# A nanobody against a DUF2141 protein, mutation by mutation

Our target is a DUF2141 domain-containing protein from Burkholderiales genera incertae sedis: MNPGLTLRTLAPTLLLLSFGHVVQAQVCAQVEVQGLTIGQGMLMIASYADEASFRKSPVATLKVEPTTETLQVQVCGFTGRAAAFTIYQDLNGNGTLDTNPFGVPIEPWGASGKPSALAPPTWGTTQVPLDGSTVVVKLIK

Our starting binder is this nanobody, numbered sequentially along its chain: EVQLVESGGGVVQPGGSLRLSCVASRIIIDYHSMAWYRQTPGNQRDWLATIDMFALIQYADSVKGRFTVSRDNAKNTVYLQMNSLRPEDTALYYCRDNSGDYWGQGTLVTVSS

This is the structural model for those sequences.
Amino acid sequence: MNPGLTLRTLAPTLLLLSFGHVVQAQVCAQVEVQGLTIGQGMLMIASYADEASFRKSPVATLKVEPTTETLQVQVCGFTGRAAAFTIYQDLNGNGTLDTNPFGVPIEPWGASGKPSALAPPTWGTTQVPLDGSTVVVKLIK
Amino acid sequence: EVQLVESGGGVVQPGGSLRLSCVASRIIIDYHSMAWYRQTPGNQRDWLATIDMFALIQYADSVKGRFTVSRDNAKNTVYLQMNSLRPEDTALYYCRDNSGDYWGQGTLVTVSS
């Protein structure tokens, strides 16, 4: 009384899941800068990829001659979906933004996003999506 | 009452590295333009580097490529990373708040064989 069941050895199928490497294309932003003073000081542009880098480690910087009151500038080098832009016009040519003792800029400056004349820029107020729309930055004098 | 305090100076051999720190107290430097200078005896202070509130940076030609300035606004601190040090880098190194016009007391760097 032995029904012989032959135990079939199932070979383990090793399922190798290969993770595809996603090659992220670098993203560019079109930035429209408004309120420039023509012929006075270079336009200094800094851009940031995230909150950790904001006002510490720009991912890209540009120095542009202000030939019109409104300029279009392309800024590239982003791999994420958001960026922040800060811009000033360096009127005295020293390469840095001058401020009074209270930290208030004394040269024209601006930021992307929702800047306030009453508060300094933060990543939260300055970040914008990199979705192909033009980023507008209006300088505050 | 307002103080900028430099630290990290010392004695190193040529080719060595040092990292200087400048910690501000009783003033917030987050939105200030900050600079590093150095001075040898009998000479004026020499400008080395400036970093603004957006971390745009300028360097003197004499240190470009060897020195790196940075800031950590959460710590109210500015740094100077000095690499490939030479005997002529021996000096008293000062931090300056360009916006508030304050100077630190300096930290001594000696580069000798």

The site combines target strands, carrying Tyr48, Thr86, Tyr88 and Trp109, with loops around Arg55, Asn94 to Pro105, and Pro120. The nanobody meets it mostly through CDR1 and CDR2. Every structure and binding effect here is computed, and none is measured. We compare each mutant with the baseline, the best design so far.

## Tyr31→Phe, Ser33→Asp and Asp52→Arg

Together, these mutations have a strongly unfavorable predicted effect on binding. In the baseline, binder Tyr31 lies against target Arg55, Gly103 and Pro120, Ser33 grazes the Thr96 loop, and Asp52 hydrogen-bonds to Tyr88 and the Leu97 backbone. The mutant cannot be placed reliably. Reversing the charge at 52 is a plausible cause, but we cannot separate the three.

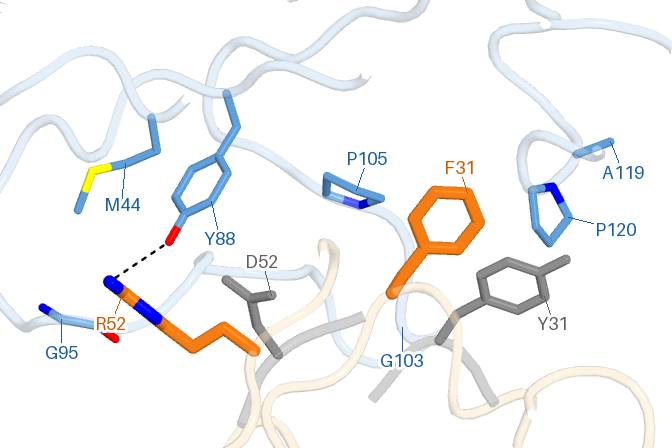
Tyr31→Phe and Asp52→Arg near target Tyr88, Gly103 and Pro120, with old side chains gray, new ones orange and target residues blue. Dashes in these pictures mark polar contacts in a single prediction; the text goes by what most predictions agree on, which may be fewer bonds.

## Phe54→Leu

The computed effect of Phe54→Leu is sharply negative. This CDR2 ring nestles among target Arg55, Thr86, Tyr88, Leu97 and Trp109, while its backbone bonds to Tyr48. Leucine yields no dependable complex, so hydrophobicity alone seems insufficient.

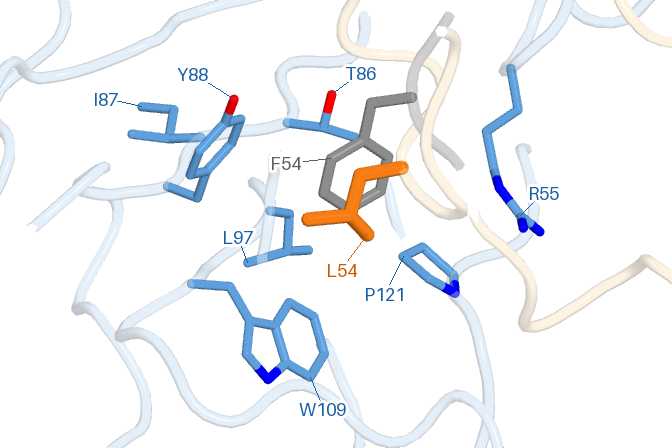
Phe54→Leu among target Thr86, Tyr88, Leu97 and Trp109.

## Ser99→Lys

Ser99→Lys in CDR3 likely makes a looser binder. The serine hydrogen-bonds to target Thr99. Lysine bonds to that residue's backbone and lies along Asp98 to Asn100, and binder Ser33 gains a bond to Leu97. But binder Tyr31 and His32 lose their bonds to target Thr99 and Pro101, which may outweigh the gains.

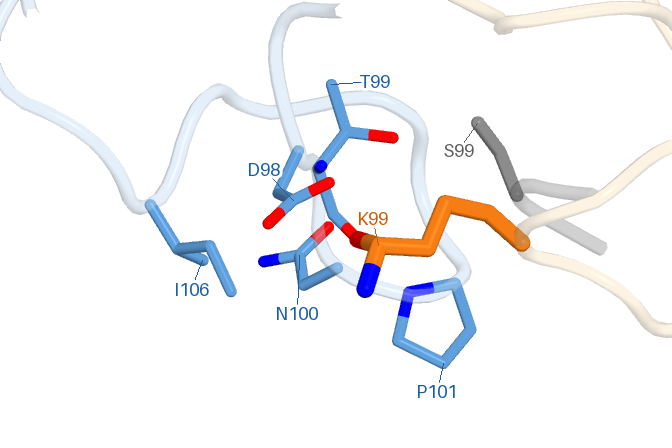
Ser99→Lys beside target Asp98, Thr99 and Asn100.

## Asp30→Tyr, Tyr31→Ser and Phe54→Ile

Introduced together, these give a severely compromised predicted affinity. They remove Asp30's salt bridge partner for target Arg55 and the interface rings at binder positions 31 and 54. No convincing arrangement emerges, and any of them could be responsible.

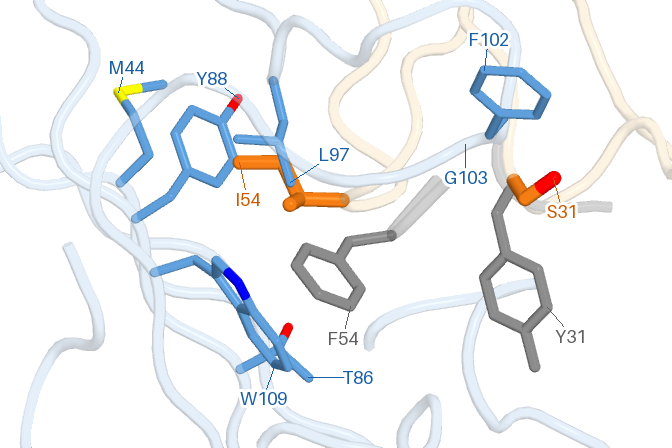
Phe54→Ile and Tyr31→Ser, laid onto the baseline pose near target Tyr88, Leu97 and Gly103.

## Asp52→Thr

We expect Asp52→Thr to weaken the complex greatly. The CDR2 aspartate rests against target Thr96 and Leu97, bonding to Tyr88 and the Leu97 backbone. With threonine the binding mode becomes uncertain, perhaps because a lone hydroxyl cannot bridge those partners as a carboxylate can.

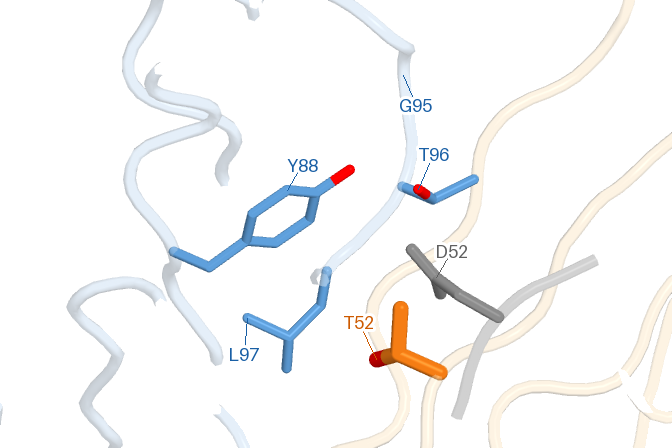
Asp52→Thr beside target Tyr88, Thr96 and Leu97.

## Asp30→Pro

Asp30→Pro has an unfavorable predicted effect. This CDR1 position keeps its backbone bond to target Arg55 but forfeits the salt bridge. Binder Arg71 gains a bond to the Arg55 backbone, while Tyr31, His32 and Gln58 lose contacts with target Gly103, Pro101 and Gly95, respectively. Proline's rigidity may shift how the loops sit.

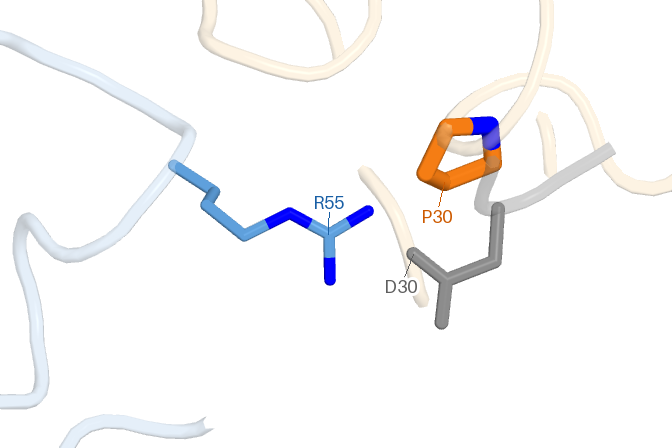
Asp30→Pro next to target Arg55.

## Phe54→Ser

The modelled effect of Phe54→Ser is strongly negative. We get no trustworthy structure, but a small polar side chain would presumably leave the hollow between target Tyr88, Leu97 and Trp109 unfilled.

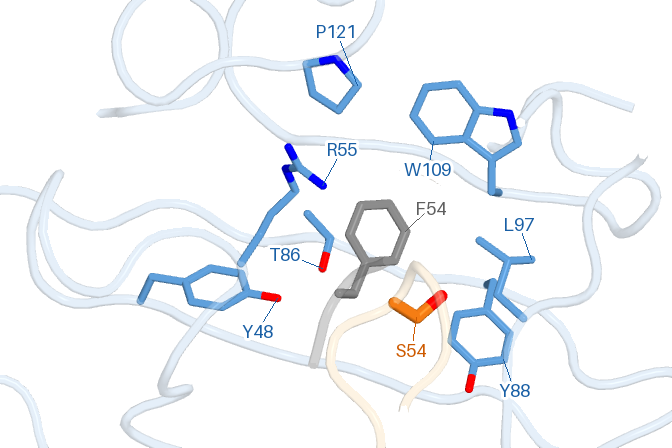
Phe54→Ser, laid onto the baseline pose among target Tyr88, Leu97 and Trp109.

## Leu56→Ile

Leu56→Ile likely makes a tighter binder. Both side chains touch target Ala46 and Tyr88, but isoleucine trades Thr61 for Met44. Branching nearer the backbone may fit these strands better, and the new neighbor is more hydrophobic. We carry this CDR2 mutation into the baseline.

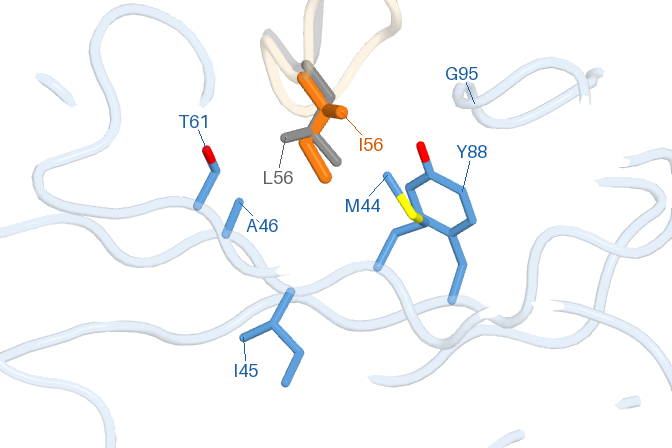
Leu56→Ile against target Met44, Ala46, Thr61 and Tyr88.

## Asp30→Ser, Ser33→Val and Ala55→Thr

Introduced together, these improve the predicted affinity. Ser30 keeps the backbone bond to target Arg55 and replaces the salt bridge with a hydrogen bond. Val33 settles against target Thr96, which serine only brushed. Thr55 retains alanine's contacts with target Lys56 and Pro58 and bonds to the Arg55 backbone, as framework Arg71 now does too. Binder Thr50 eases off Thr96, and Asp52 off Leu97. This mutant cannot apportion the credit, and all three mutations join the baseline.

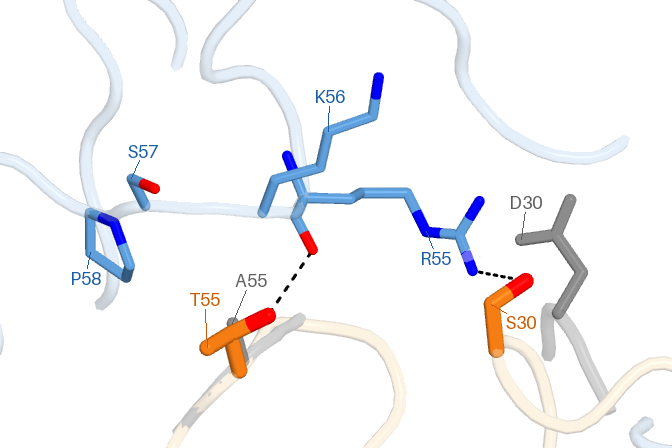
Ala55→Thr and Asp30→Ser near target Arg55, Lys56 and Pro58.

## Phe54→Arg

Phe54→Arg is expected to weaken the complex drastically. The ring now also reaches target Pro121. Arginine gives no reliable fit, plausibly because it brings a flexible, charged chain into a largely nonpolar pocket beside target Arg55.

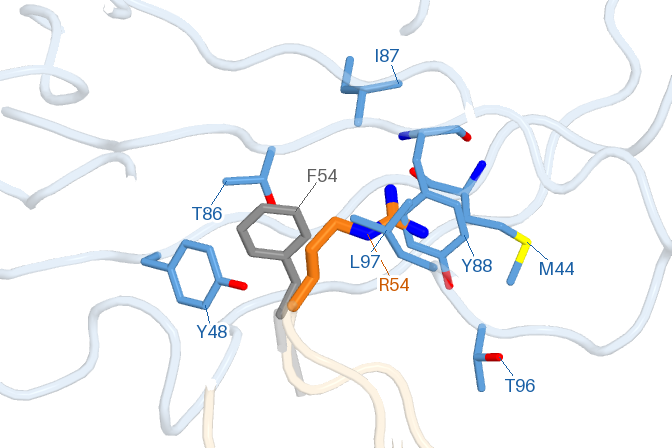
Phe54→Arg, laid onto the baseline pose near target Tyr48, Tyr88 and Leu97.

## Thr50→Leu

The predicted effect of Thr50→Leu is unfavorable. In CDR2, threonine only skims target Thr96, whereas leucine presses against it. Meanwhile binder His32 loses its bond to the Pro101 backbone. The added bulk may nudge that target loop out of register.

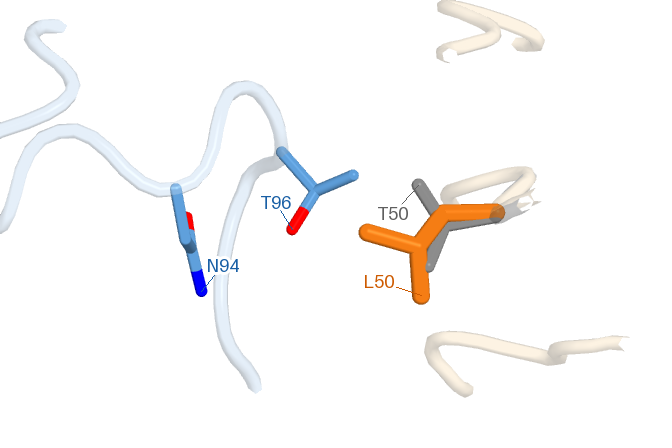
Thr50→Leu beside target Asn94 and Thr96.

## Ser30→Glu, Phe54→Trp and Thr55→Asp

The computed effect of this combination is deeply negative. Binder Ser30 and Thr55, both bonded to target Arg55, become acids, and the pocket receives a larger ring. The mutant finds no credible placement. Nearby Arg55 and Lys56 might seem to invite acids, but their effect is entangled with tryptophan's.

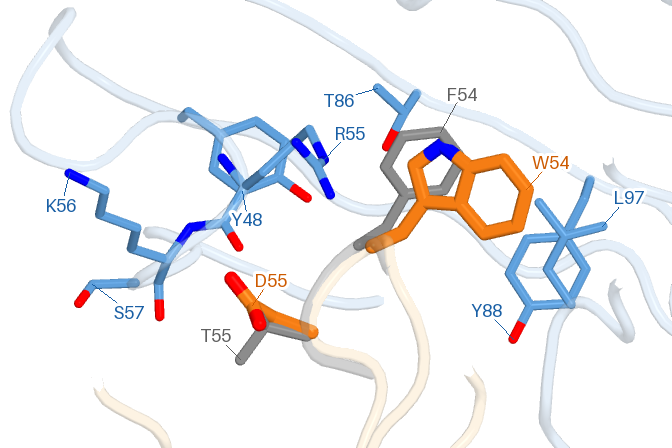
Phe54→Trp and Thr55→Asp, laid onto the baseline pose near target Arg55, Lys56 and Tyr88.

## Met53→Leu

Met53→Leu likely loosens binding. Both residues lean from CDR2 on target Leu97 and bond through their backbone to Arg55, so the contacts do not explain the difference.

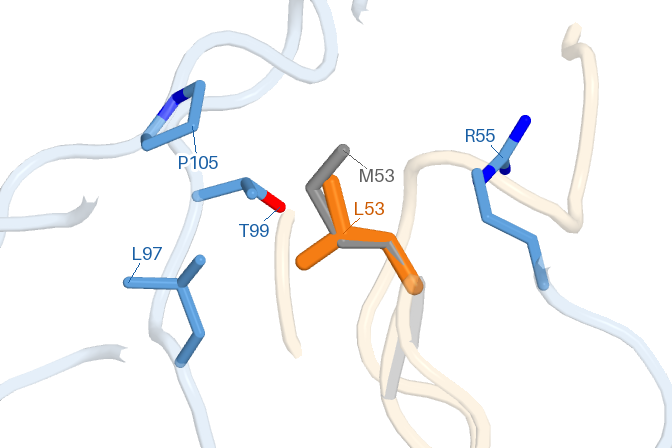
Met53→Leu near target Arg55 and Leu97.

## His32→Trp, Asp52→Thr and Phe54→Ile

With these mutations, predicted affinity is badly compromised and the pose is unresolved. The baseline's His32 touches and bonds to target Pro101, Asp52 bonds to Tyr88 and Leu97, and Phe54 fills the pocket. Asp52→Thr was very damaging alone, so we learn little about the others.

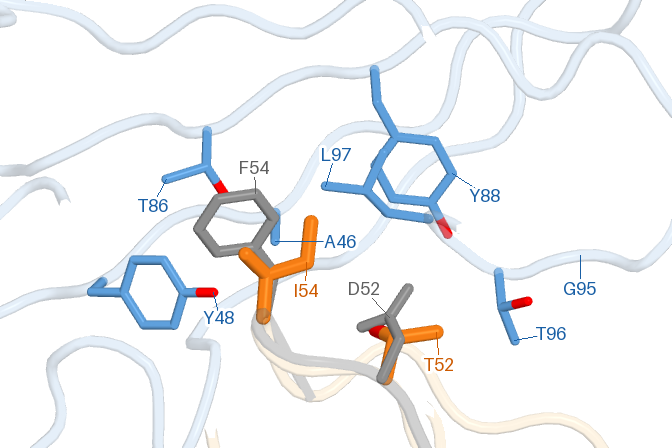
Phe54→Ile and Asp52→Thr, laid onto the baseline pose near target Tyr88, Thr96 and Leu97.

## Ile56→Trp

We expect Ile56→Trp to weaken the complex greatly. Isoleucine fits against target Met44, Ala46 and Tyr88. Tryptophan cannot be modelled there with confidence and is probably too bulky.

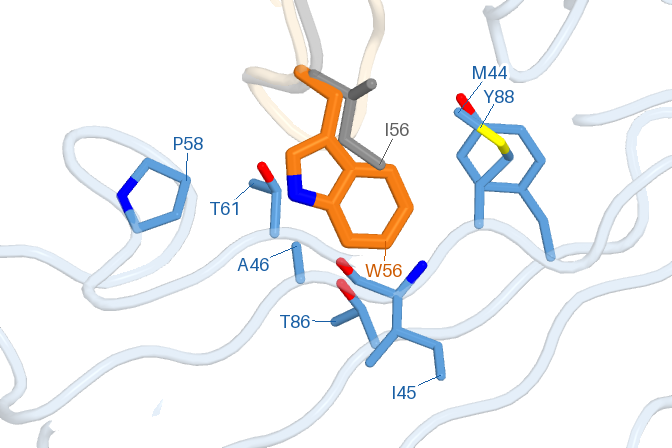
Ile56→Trp, laid onto the baseline pose near target Met44, Ala46 and Tyr88.

## Ser30→Asp

Ser30→Asp has a strongly unfavorable predicted effect, although it restores the starting residue. Only its backbone bond to target Arg55 survives, and the salt bridge does not return. Binder Thr55 and Arg71 lose their bonds to the Arg55 backbone, though Thr55 now rests against Arg55 and Thr50 against Thr96. In this background, serine appears to support the whole network around the arginine.

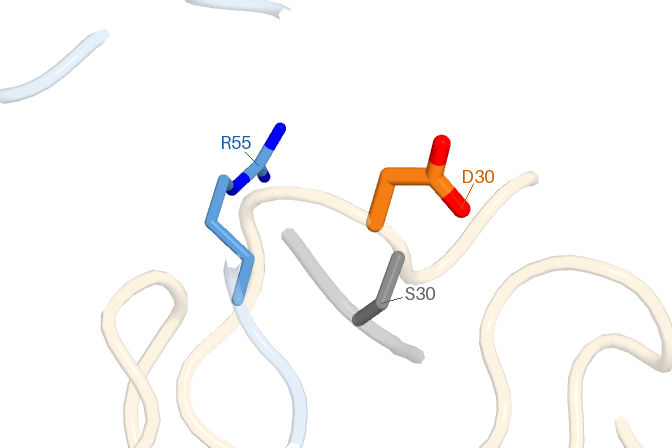
Ser30→Asp next to target Arg55.

## Ser30→Pro

The modelled effect of Ser30→Pro is sharply negative, and no dependable pose remains. Proline lacks the hydroxyl that can bond to target Arg55, and it may constrain CDR1, as we suspected when it replaced aspartate.

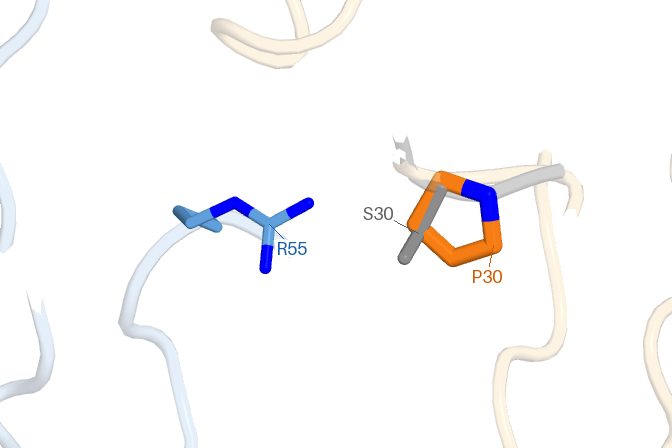
Ser30→Pro, laid onto the baseline pose beside target Arg55.

## Phe54→Tyr, Thr55→Ile and Gly100→Asp

These mutations likely make a far looser binder, with no well-defined complex. Tyrosine adds a hydroxyl in the pocket, isoleucine removes the one near target Arg55, and aspartate puts a charge where CDR3 grazes target Pro101. We cannot say which matters most.

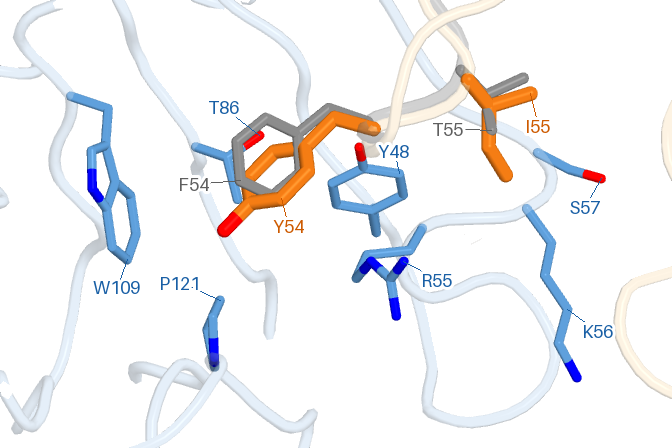
Phe54→Tyr and Thr55→Ile, laid onto the baseline pose near target Arg55, Lys56 and Trp109.

## What this target asks of a binder

The best design carries Asp30→Ser, Ser33→Val, Ala55→Thr and Leu56→Ile. Its interface is confidently modelled, and it is predicted to bind far better than the starting nanobody.

Here is its sequence: EVQLVESGGGVVQPGGSLRLSCVASRIIISYHVMAWYRQTPGNQRDWLATIDMFTIIQYADSVKGRFTVSRDNAKNTVYLQMNSLRPEDTALYYCRDNSGDYWGQGTLVTVSS

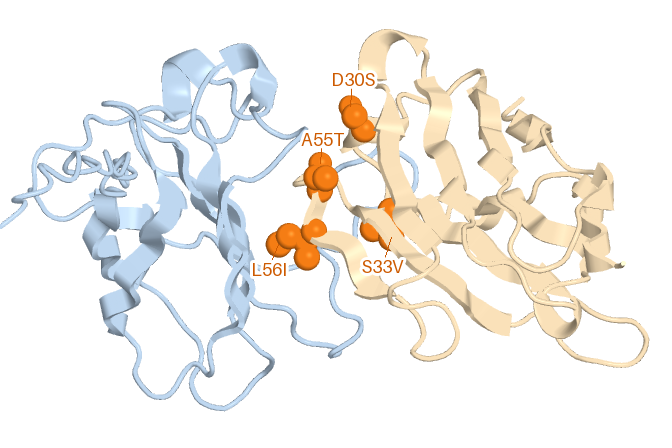
The whole final complex, with the target pale blue, the binder pale orange and side chains that differ from the start as orange spheres.

The predictions favor a CDR2 core with phenylalanine at 54, among target Tyr88, Leu97 and Trp109. Leucine, serine and arginine each fare much worse there, while isoleucine, tryptophan and tyrosine appear only in unsuccessful combinations. Around that ring, the models prefer aspartate at 52 for its hydrogen bonds, unbranched methionine at 53 and compact isoleucine at 56.

At target Arg55, they favor small hydroxyl side chains, Ser30 and Thr55, in a hydrogen-bond network with framework Arg71. Thr55 and Val33, however, are supported only as part of a group. Binder Tyr31, His32, Gln58 and Ser99 hold the target loop from Gly95 to Gly103.

The predictions argue against proline at 30, against aspartate there once the network has formed, and against extra bulk at 50, 56 or 99. Above all, a new contact is not automatically a gain: Lys99 and Leu50 each touch more of the target, yet both cost His32 its bond to target Pro101 and lower the predicted affinity.